An isoleucine in a surface loop marks this site on the minor tail protein. Beside it lie strands bearing valines and a leucine, with glutamates along one edge. A 66-residue minibinder is modelled against this patch, and each variant is made from the running best and compared with it. All structures and binding effects here are predictions, and nothing has been measured.

Target: MAGPTTNAEMRDRYERGLALTDGARGNVTTDAPANGADTVVTEDADAHVVTADGTNTVDLSSAAAEGREVTVVHDGGANTPTLSFTDADFVGTGPSNITTQGATATVLNIDGTASGWVVVATGSA

Starting binder: SPMVFSPPAQRALEKMKRIADENGSTKELVAVYQKALKDPKISKKEKRALKLLLKAYIRRLPRRRQ

Predicted structure:
């Protein structure tokens, strides 16, 4: 049966979709971490697209800068693919785990520290 | 979350989050921010952080009449 497009084509679709948002065009990074490994958001990413393997914790520390917004995107994967967040990184409640391909969380750093993140949006698949 | 923010600033942040999650209005969000600006227990740094958050939530409100 016709399957989904390749991972490269899906990444390109996400990049084009992000370009449709109001504002500056984004820098999109991707990762396919090992099972259970952290996935690191780089300081220059506006979106971070993850092909998850088991539960991968999103490491936001390198992206921490006042006013920084990052959209984390679940791009499927294996072994009950799940993106999780470290509650201590957030002022208030962090995002719930992201478990569905295409689902997202958008987070904003409000004080420039590694614990200054706030959820500002979520998206369902 | 750890104690990054003072309790009154934390409460303002959580109220903004709740308004945004419940698809509230720009006016409701601005009112929370304006009350925080008048609160002497909320630091200048915390007010700046709440302003960044206010702007992010307003940008993301769904289209609807205010």
């Amino acid at each position: 049966m016709a399957g989904p497009t390749t991972n490269a084509e899906m990444r390109d679709r996400y990049e084009r979709g992000l370009a449709l948002t109001d504002g500056a065009r984004g820098n999109v990074t991707t990762d396919a971490p090992a099972n259970g490994a952290d996935t690191v958001v780089t300081e220059d990413a506006d979106a971070h697209v993850v092909t998850a393997d088991g539960t991968n914790t999103v490491d936001l520390s390198s992206a921490a800068a006042e006013g920084r917004e990052v959209t984390v995107v679940h791009d499927g994967g294996a072994n009950t693919p799940t993106l999780s967040f470290t509650d201590a990184d957030f002022v208030g409640t962090g995002p719930s785990n992201i478990t569905t391909q295409g689902a997202t969380a958008t987070v904003l750093n409000i004080d420039g520290t590694a614990s200054g993140w706030v959820v500002v949006a979520t998206g369902s698949a | 979350s750890p104690m990054v923010f003072s309790p009154p600033a934390q409460r303002a942040l959580e109220k903004m989050k709740r308004i945004a999650d419940e698809n509230g209005s720009t006016k409701e969000l601005v009112a929370v921010y304006q009350k925080a600006l008048k609160d002497p227990k909320i630091s200048k740094k915390e007010k700046r952080a709440l302003k960044l958050l206010l702007k992010a939530y307003i940008r993301r409100l769904p289209r609807r009449r205010q």

At the start, the binder's third helix lays Ala49, Leu52, Leu53, Ala56 and Tyr57 across a surface that includes the target's Ile110, Val118 and Val120. The binder's Arg48 pairs with the target's Glu66, and its Arg59 and Arg60 with Glu69. Its N-terminal loop and first helix reach the target around Val91.

The variant p.Gln10Arg + p.Glu14Leu is predicted to diminish binding sharply. Both original residues sit in the first helix and only graze the target, Gln10 at Val91 and Gly92, and Glu14 at Gly92 and Thr93. With the substitutions, the binder has no reliable placement. Such light contacts do not explain so large a loss.

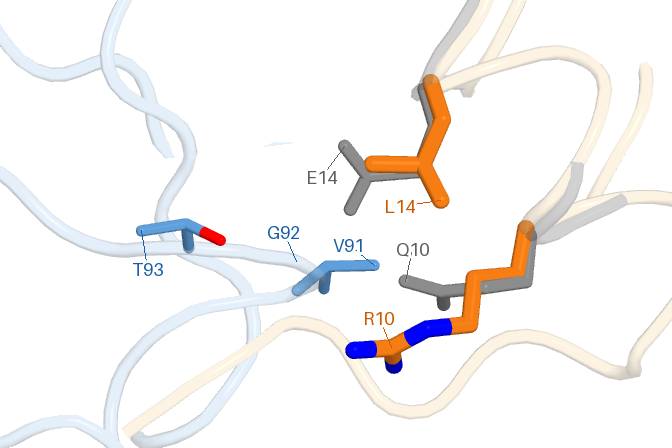
p.Gln10Arg + p.Glu14Leu near the target's Val91, Gly92 and Thr93, with old side chains gray, new ones orange and target residues blue. Dashes in these pictures mark polar contacts in a single prediction; the discussion ignores those that don't recur across predictions.

With p.Pro2Arg, predicted binding is essentially unchanged. Proline in the N-terminal loop rests against the target's Ala88. Arginine keeps that contact, adding a salt bridge to Asp87 and a hydrogen bond to the backbone of Phe90. Exposed polar contacts compete with water, which may be why they bring no gain. The starting design remains the running best.

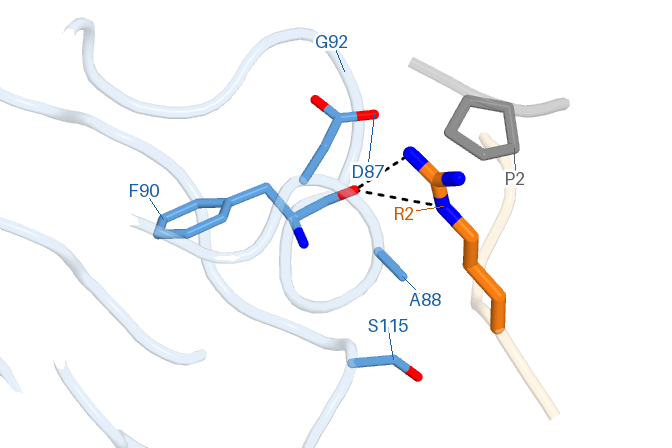
p.Pro2Arg with the target's Asp87, Ala88 and Phe90.

The p.Ala56Met variant is far less likely to bind, by the model. Alanine in the third helix sits against the target's Val120, and with methionine no convincing complex forms. The helix probably lies too close to the strand to admit a long side chain.

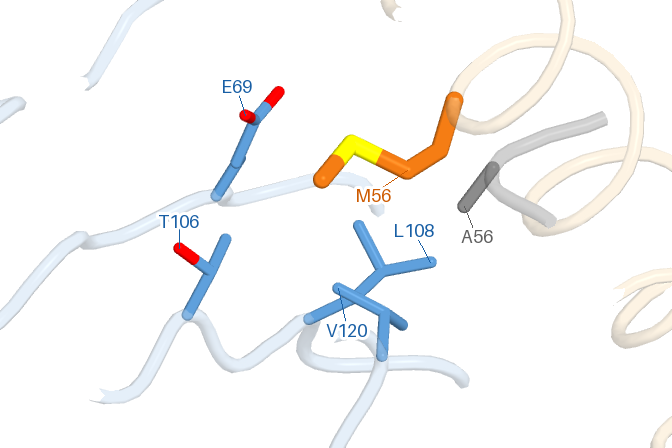
p.Ala56Met among the target's Glu69, Thr106, Leu108 and Val120.

Shortening a first-helix side chain with p.Leu13Ala is predicted to diminish binding. Leucine touches the target's Val91, which alanine no longer steadily reaches. The binder's Lys17 and Tyr57 also lose their hydrogen bonds to the backbone of the target's Thr93 and Val119. A larger nonpolar residue may help seat this helix.

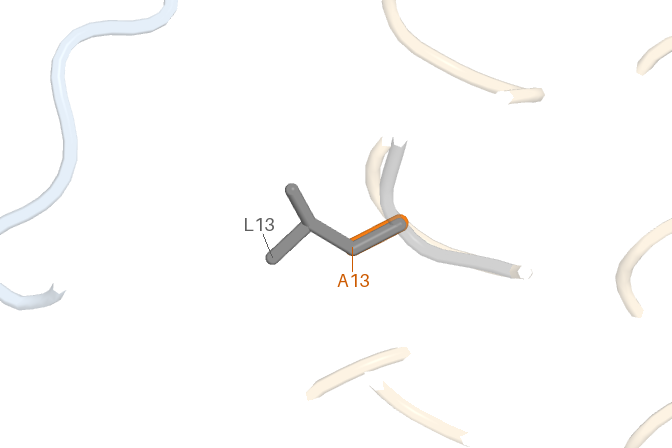
The binder's position 13 in p.Leu13Ala.

The pair p.Leu13Met + p.Ala49Thr also makes binding less likely, by the model. The binder shifts, Met13 makes no lasting contact with the target, and the same backbone hydrogen bonds disappear. Threonine in the third helix still touches the target's Ile110, as alanine does. Its branched side chain might nudge the helix, but the two effects cannot be separated.

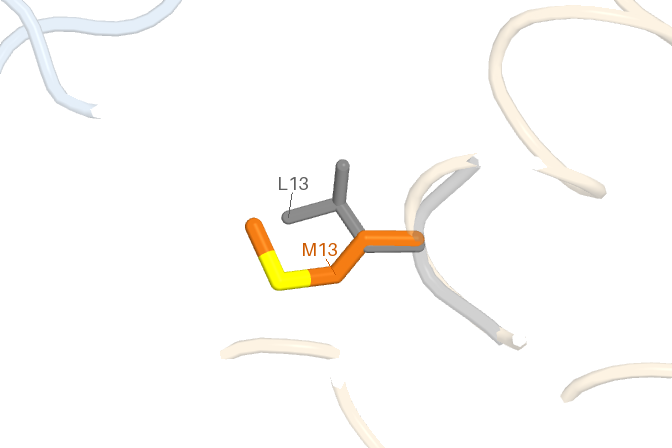
The p.Leu13Met substitution from p.Leu13Met + p.Ala49Thr.

For p.Pro2Leu + p.Leu52Ser, the model predicts greatly diminished binding. Pro2 touches the target's Ala88, while Leu52 covers Glu66, Gly67 and Ile110 from the third helix. The variant finds no dependable position. Since position 2 tolerates arginine, the likelier cause is replacing a broad nonpolar contact with a small, polar serine, though this is not isolated.

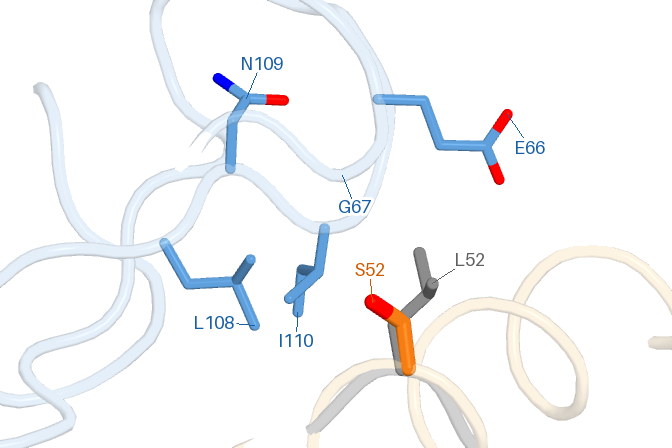
p.Leu52Ser near the target's Glu66, Gly67 and Ile110.

Binding is predicted to diminish with p.Tyr57Gln. The third-helix tyrosine lies against the target's Val120 and hydrogen bonds to the backbone of Val119, whereas glutamine only brushes Val120. The binder moves, and its Leu53 loses the target's Val118. A new hydrogen bond from the binder's Ser1 to the target's Ser115 does not appear to make up for the missing ring.

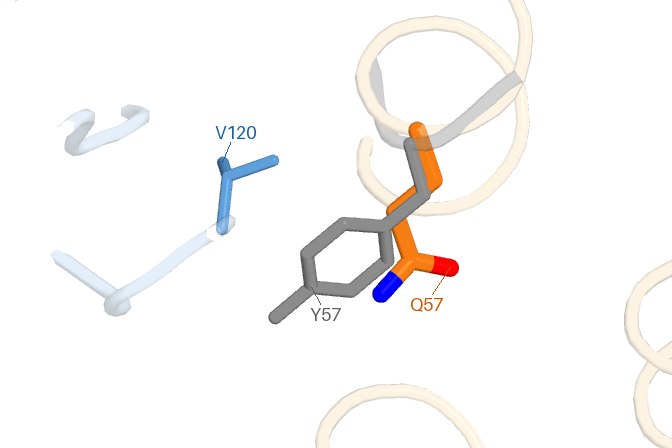
p.Tyr57Gln beside the target's Val120.

By the model, p.Ala49Leu is much less likely to bind. Alanine fits against the target's Ile110, but leucine leaves the binder without a settled placement. A nonpolar side chain suits an isoleucine neighbour chemically, so the trouble is probably size.

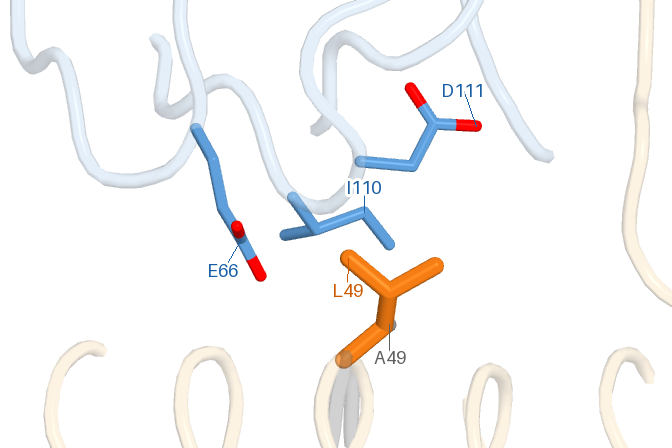
p.Ala49Leu near the target's Glu66, Ile110 and Asp111.

Combining p.Leu13Phe + p.Lys17Met is predicted to diminish binding heavily. These first-helix positions supply the contact with the target's Val91 and the hydrogen bond to its Thr93, and the variant has no credible bound arrangement. A rigid ring may crowd the interface, and methionine cannot donate lysine's hydrogen bond, but either substitution could be responsible.

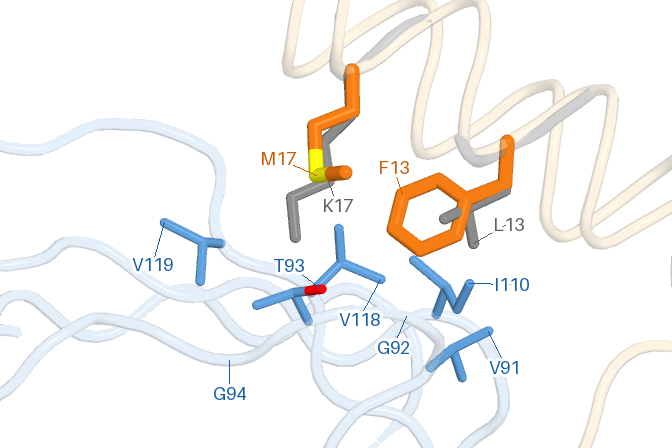
p.Leu13Phe + p.Lys17Met near the target's Val91, Thr93, Ile110 and Val118.

With p.Ala49Ile, predicted binding diminishes steeply. The close fit of alanine on the target's Ile110 again gives way to an uncertain placement. Leucine and isoleucine differ in shape yet fare alike, suggesting that this spot has little spare room.

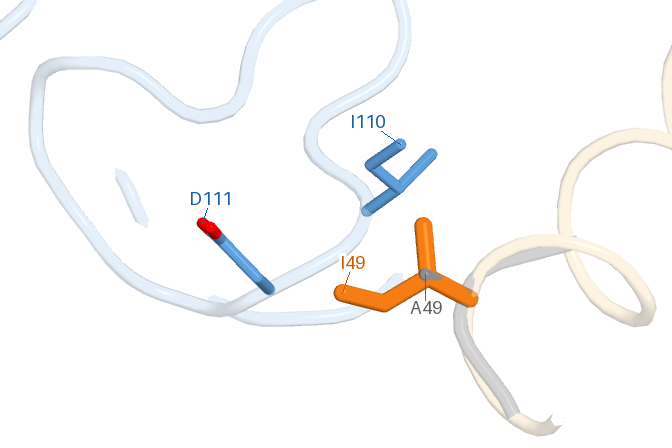
p.Ala49Ile beside the target's Ile110 and Asp111.

The substitution p.Arg60Gly leaves the binder far less likely to bind, by the model. Arginine forms a salt bridge with the target's Glu69 and leans on Val120. Glycine can do neither and may also loosen the third helix, and no well-defined complex emerges.

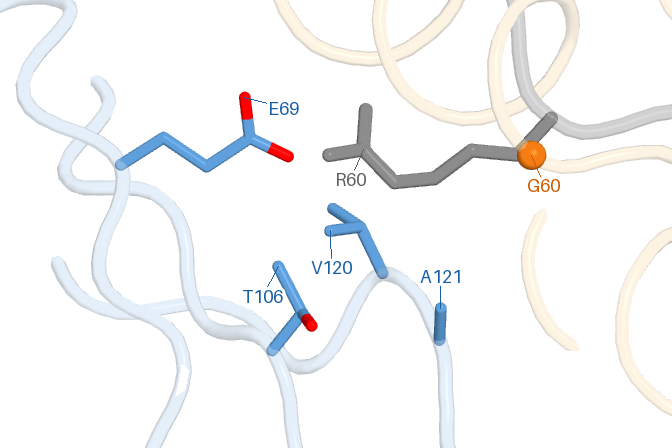
p.Arg60Gly near the target's Glu69, Thr106, Val120 and Ala121.

A large drop in binding is predicted for p.Leu52Phe + p.Ala56Gly. Leu52 loses its established seat on the target's Glu66, Gly67 and Ile110, and Ala56 its seat on Val120, as the whole placement becomes uncertain. Added bulk at one turn of the helix and added flexibility at the next are both plausible causes.

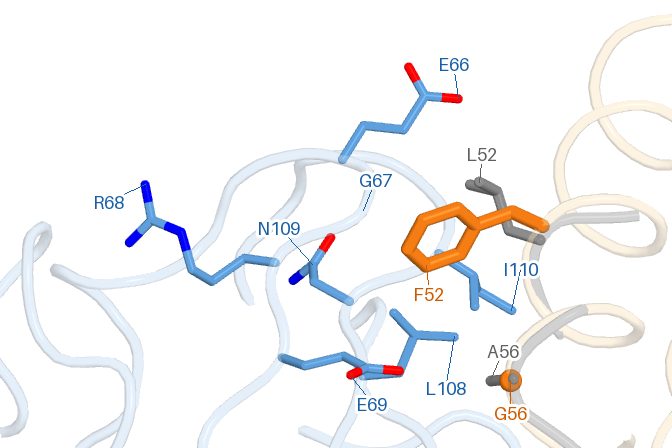
p.Leu52Phe + p.Ala56Gly near the target's Glu66, Gly67, Glu69, Leu108 and Ile110.

On its own, p.Leu53Phe is predicted to diminish binding severely. Leucine meets the target's Val118 from the middle of the third helix, and with phenylalanine the model cannot place the binder reliably. The ring is nonpolar too, but probably too wide and rigid for this space.

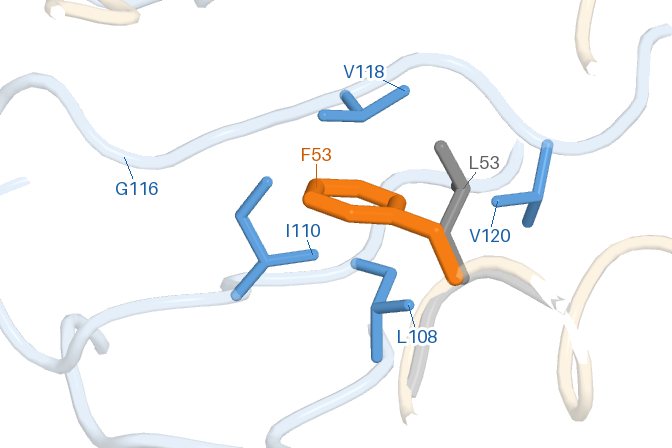
p.Leu53Phe among the target's Leu108, Ile110, Val118 and Val120.

The variant p.Leu13Met + p.Pro62Glu is predicted to boost binding, and it becomes the running best. Methionine keeps leucine's contact with the target's Val91, while position 62 has no steady target contact before or after. The binder shifts, and its Arg60 gains a hydrogen bond to the backbone of the target's Val120 and a contact with Ala121. Meanwhile, the binder's Phe5 leaves Val91, and its Lys17 and Tyr57 lose their backbone hydrogen bonds, so those bonds seem dispensable. Removing proline may let the end of the third helix form more regularly. Still, neither substitution is tested alone, and Met13 also appears in a variant that fared worse.

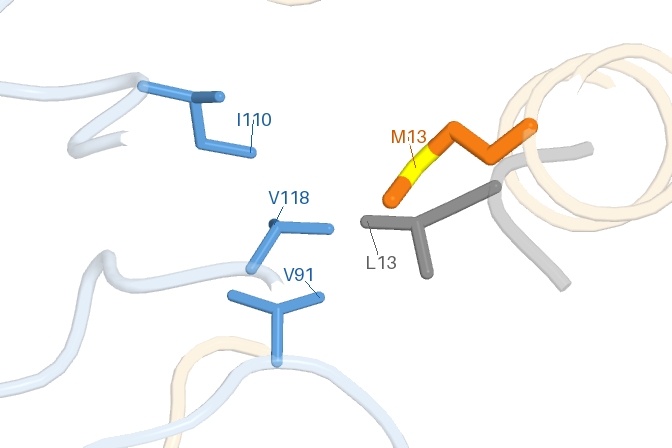
p.Leu13Met, from p.Leu13Met + p.Pro62Glu, with the target's Val91, Ile110 and Val118.

Against this new running best, p.Tyr57Arg is much less likely to bind, by the model. Tyrosine still lies on the target's Val120, and arginine yields no trustworthy complex. Together with the glutamine result, this suggests that the ring's nonpolar face matters more than the ability to hydrogen bond.

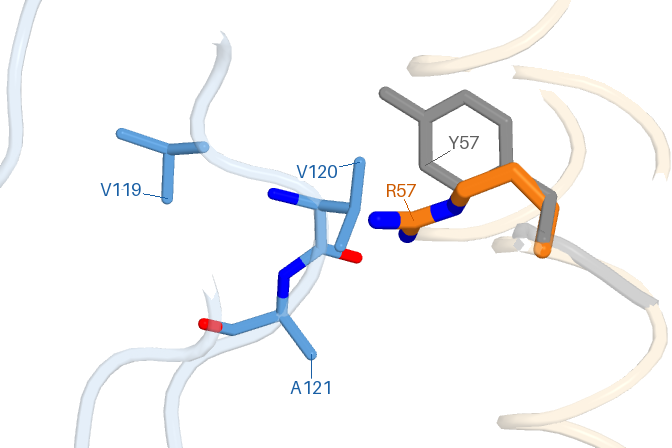
p.Tyr57Arg near the target's Val119, Val120 and Ala121.

The model predicts that p.Arg60Gln + p.Arg63Gly greatly diminishes binding. In the running best, Arg60 engages the target's Val120 backbone and Ala121, and Arg63 forms a salt bridge with Glu69. Gln60 only skims Val120 and Ala121, Gly63 has no steady contact, and the displaced binder's Ala56 comes off Val120. The arginines seem to anchor this end of the helix, though their shares are unclear.

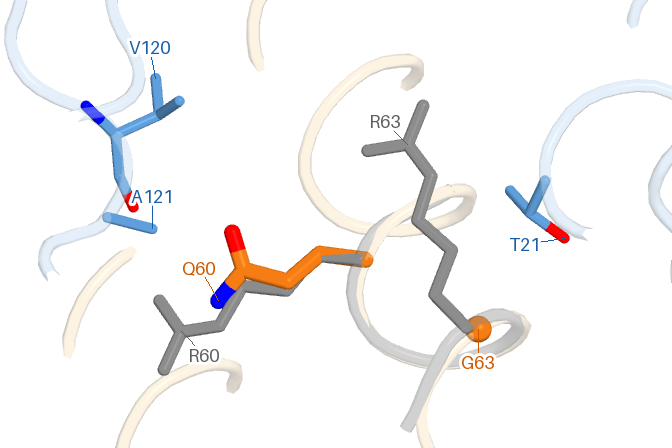
p.Arg60Gln + p.Arg63Gly with the target's Thr21, Val120 and Ala121.

With p.Leu52Pro + p.Leu53Arg, binding becomes far less likely, by the model. Between them, the leucines cover the target's Glu66, Gly67, Leu108, Ile110 and Val118, and without them the binder has no clear position. Proline tends to break a helix and arginine would put charge on a nonpolar patch, so either could account for the loss.

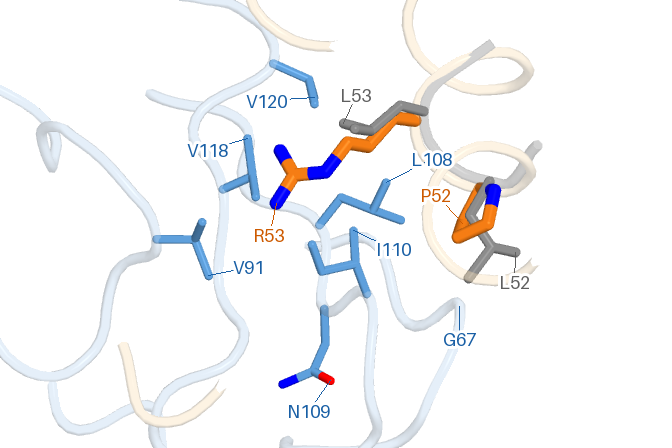
p.Leu52Pro + p.Leu53Arg near the target's Gly67, Leu108, Ile110 and Val118.

In the N-terminal loop, p.Met3Phe is predicted to boost binding and is carried forward. Methionine touches the target's Asp111, and phenylalanine keeps that contact while extending onto Val91 and Ile110. The binder's Phe5 regains Val91, although its Pro2 leaves the target's Ala88. The neighbouring rings probably form a nonpolar cover over this part of the target, with the loop making room for bulk more readily than the third helix does.

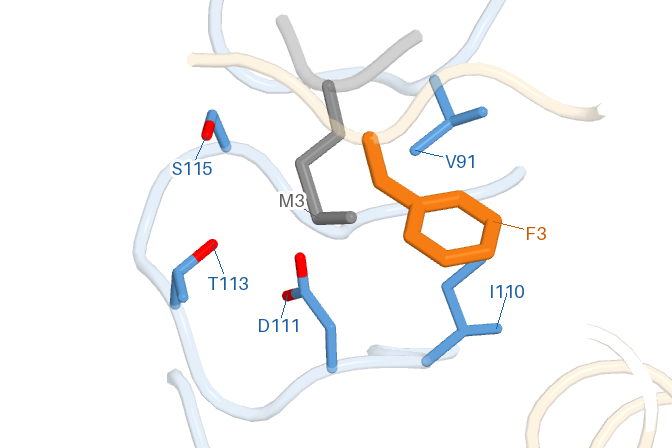
p.Met3Phe with the target's Val91, Ile110 and Asp111.

The best design overall carries p.Met3Phe + p.Leu13Met + p.Pro62Glu. It is far more likely to bind than the starting design, by the model, and its predicted interface is confident. Of the substituted residues, only Phe3 is among its steady contacts, so any help from the other two may be indirect.

Final binder: SPFVFSPPAQRAMEKMKRIADENGSTKELVAVYQKALKDPKISKKEKRALKLLLKAYIRRLERRRQ

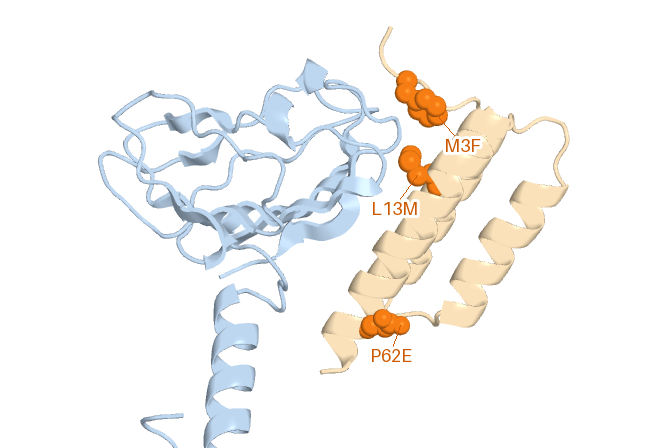
The final complex, with the target pale blue, the binder pale orange and side chains that differ from the start as orange spheres.

The predictions favor a closely fitted helix across this target's nonpolar patch. That means small alanines at binder positions 49 and 56, facing the target's Ile110 and Val120. It means leucine at 52 over the target's Gly67 and Ile110, leucine at 53 over Leu108 and Val118, and tyrosine's ring at 57 against Val120. In the binder's loop, phenylalanines at 3 and 5 cover the target's Val91 and Ile110, while position 13 in the first helix appears to need more than alanine.

Around the edge, the favored design uses arginines: the binder's Arg48 for the target's Glu66, Arg59 and Arg63 for Glu69, and Arg60 for the Val120 backbone and Ala121. Arg48 and Arg59 are never varied, so the case for them rests on contacts alone. The predictions argue against extra bulk at 49, 53 or 56, glutamine or arginine at 57, and removing the arginine at 60. They also caution against polar or helix-breaking residues at 52 and 53, although these are tried only in combinations.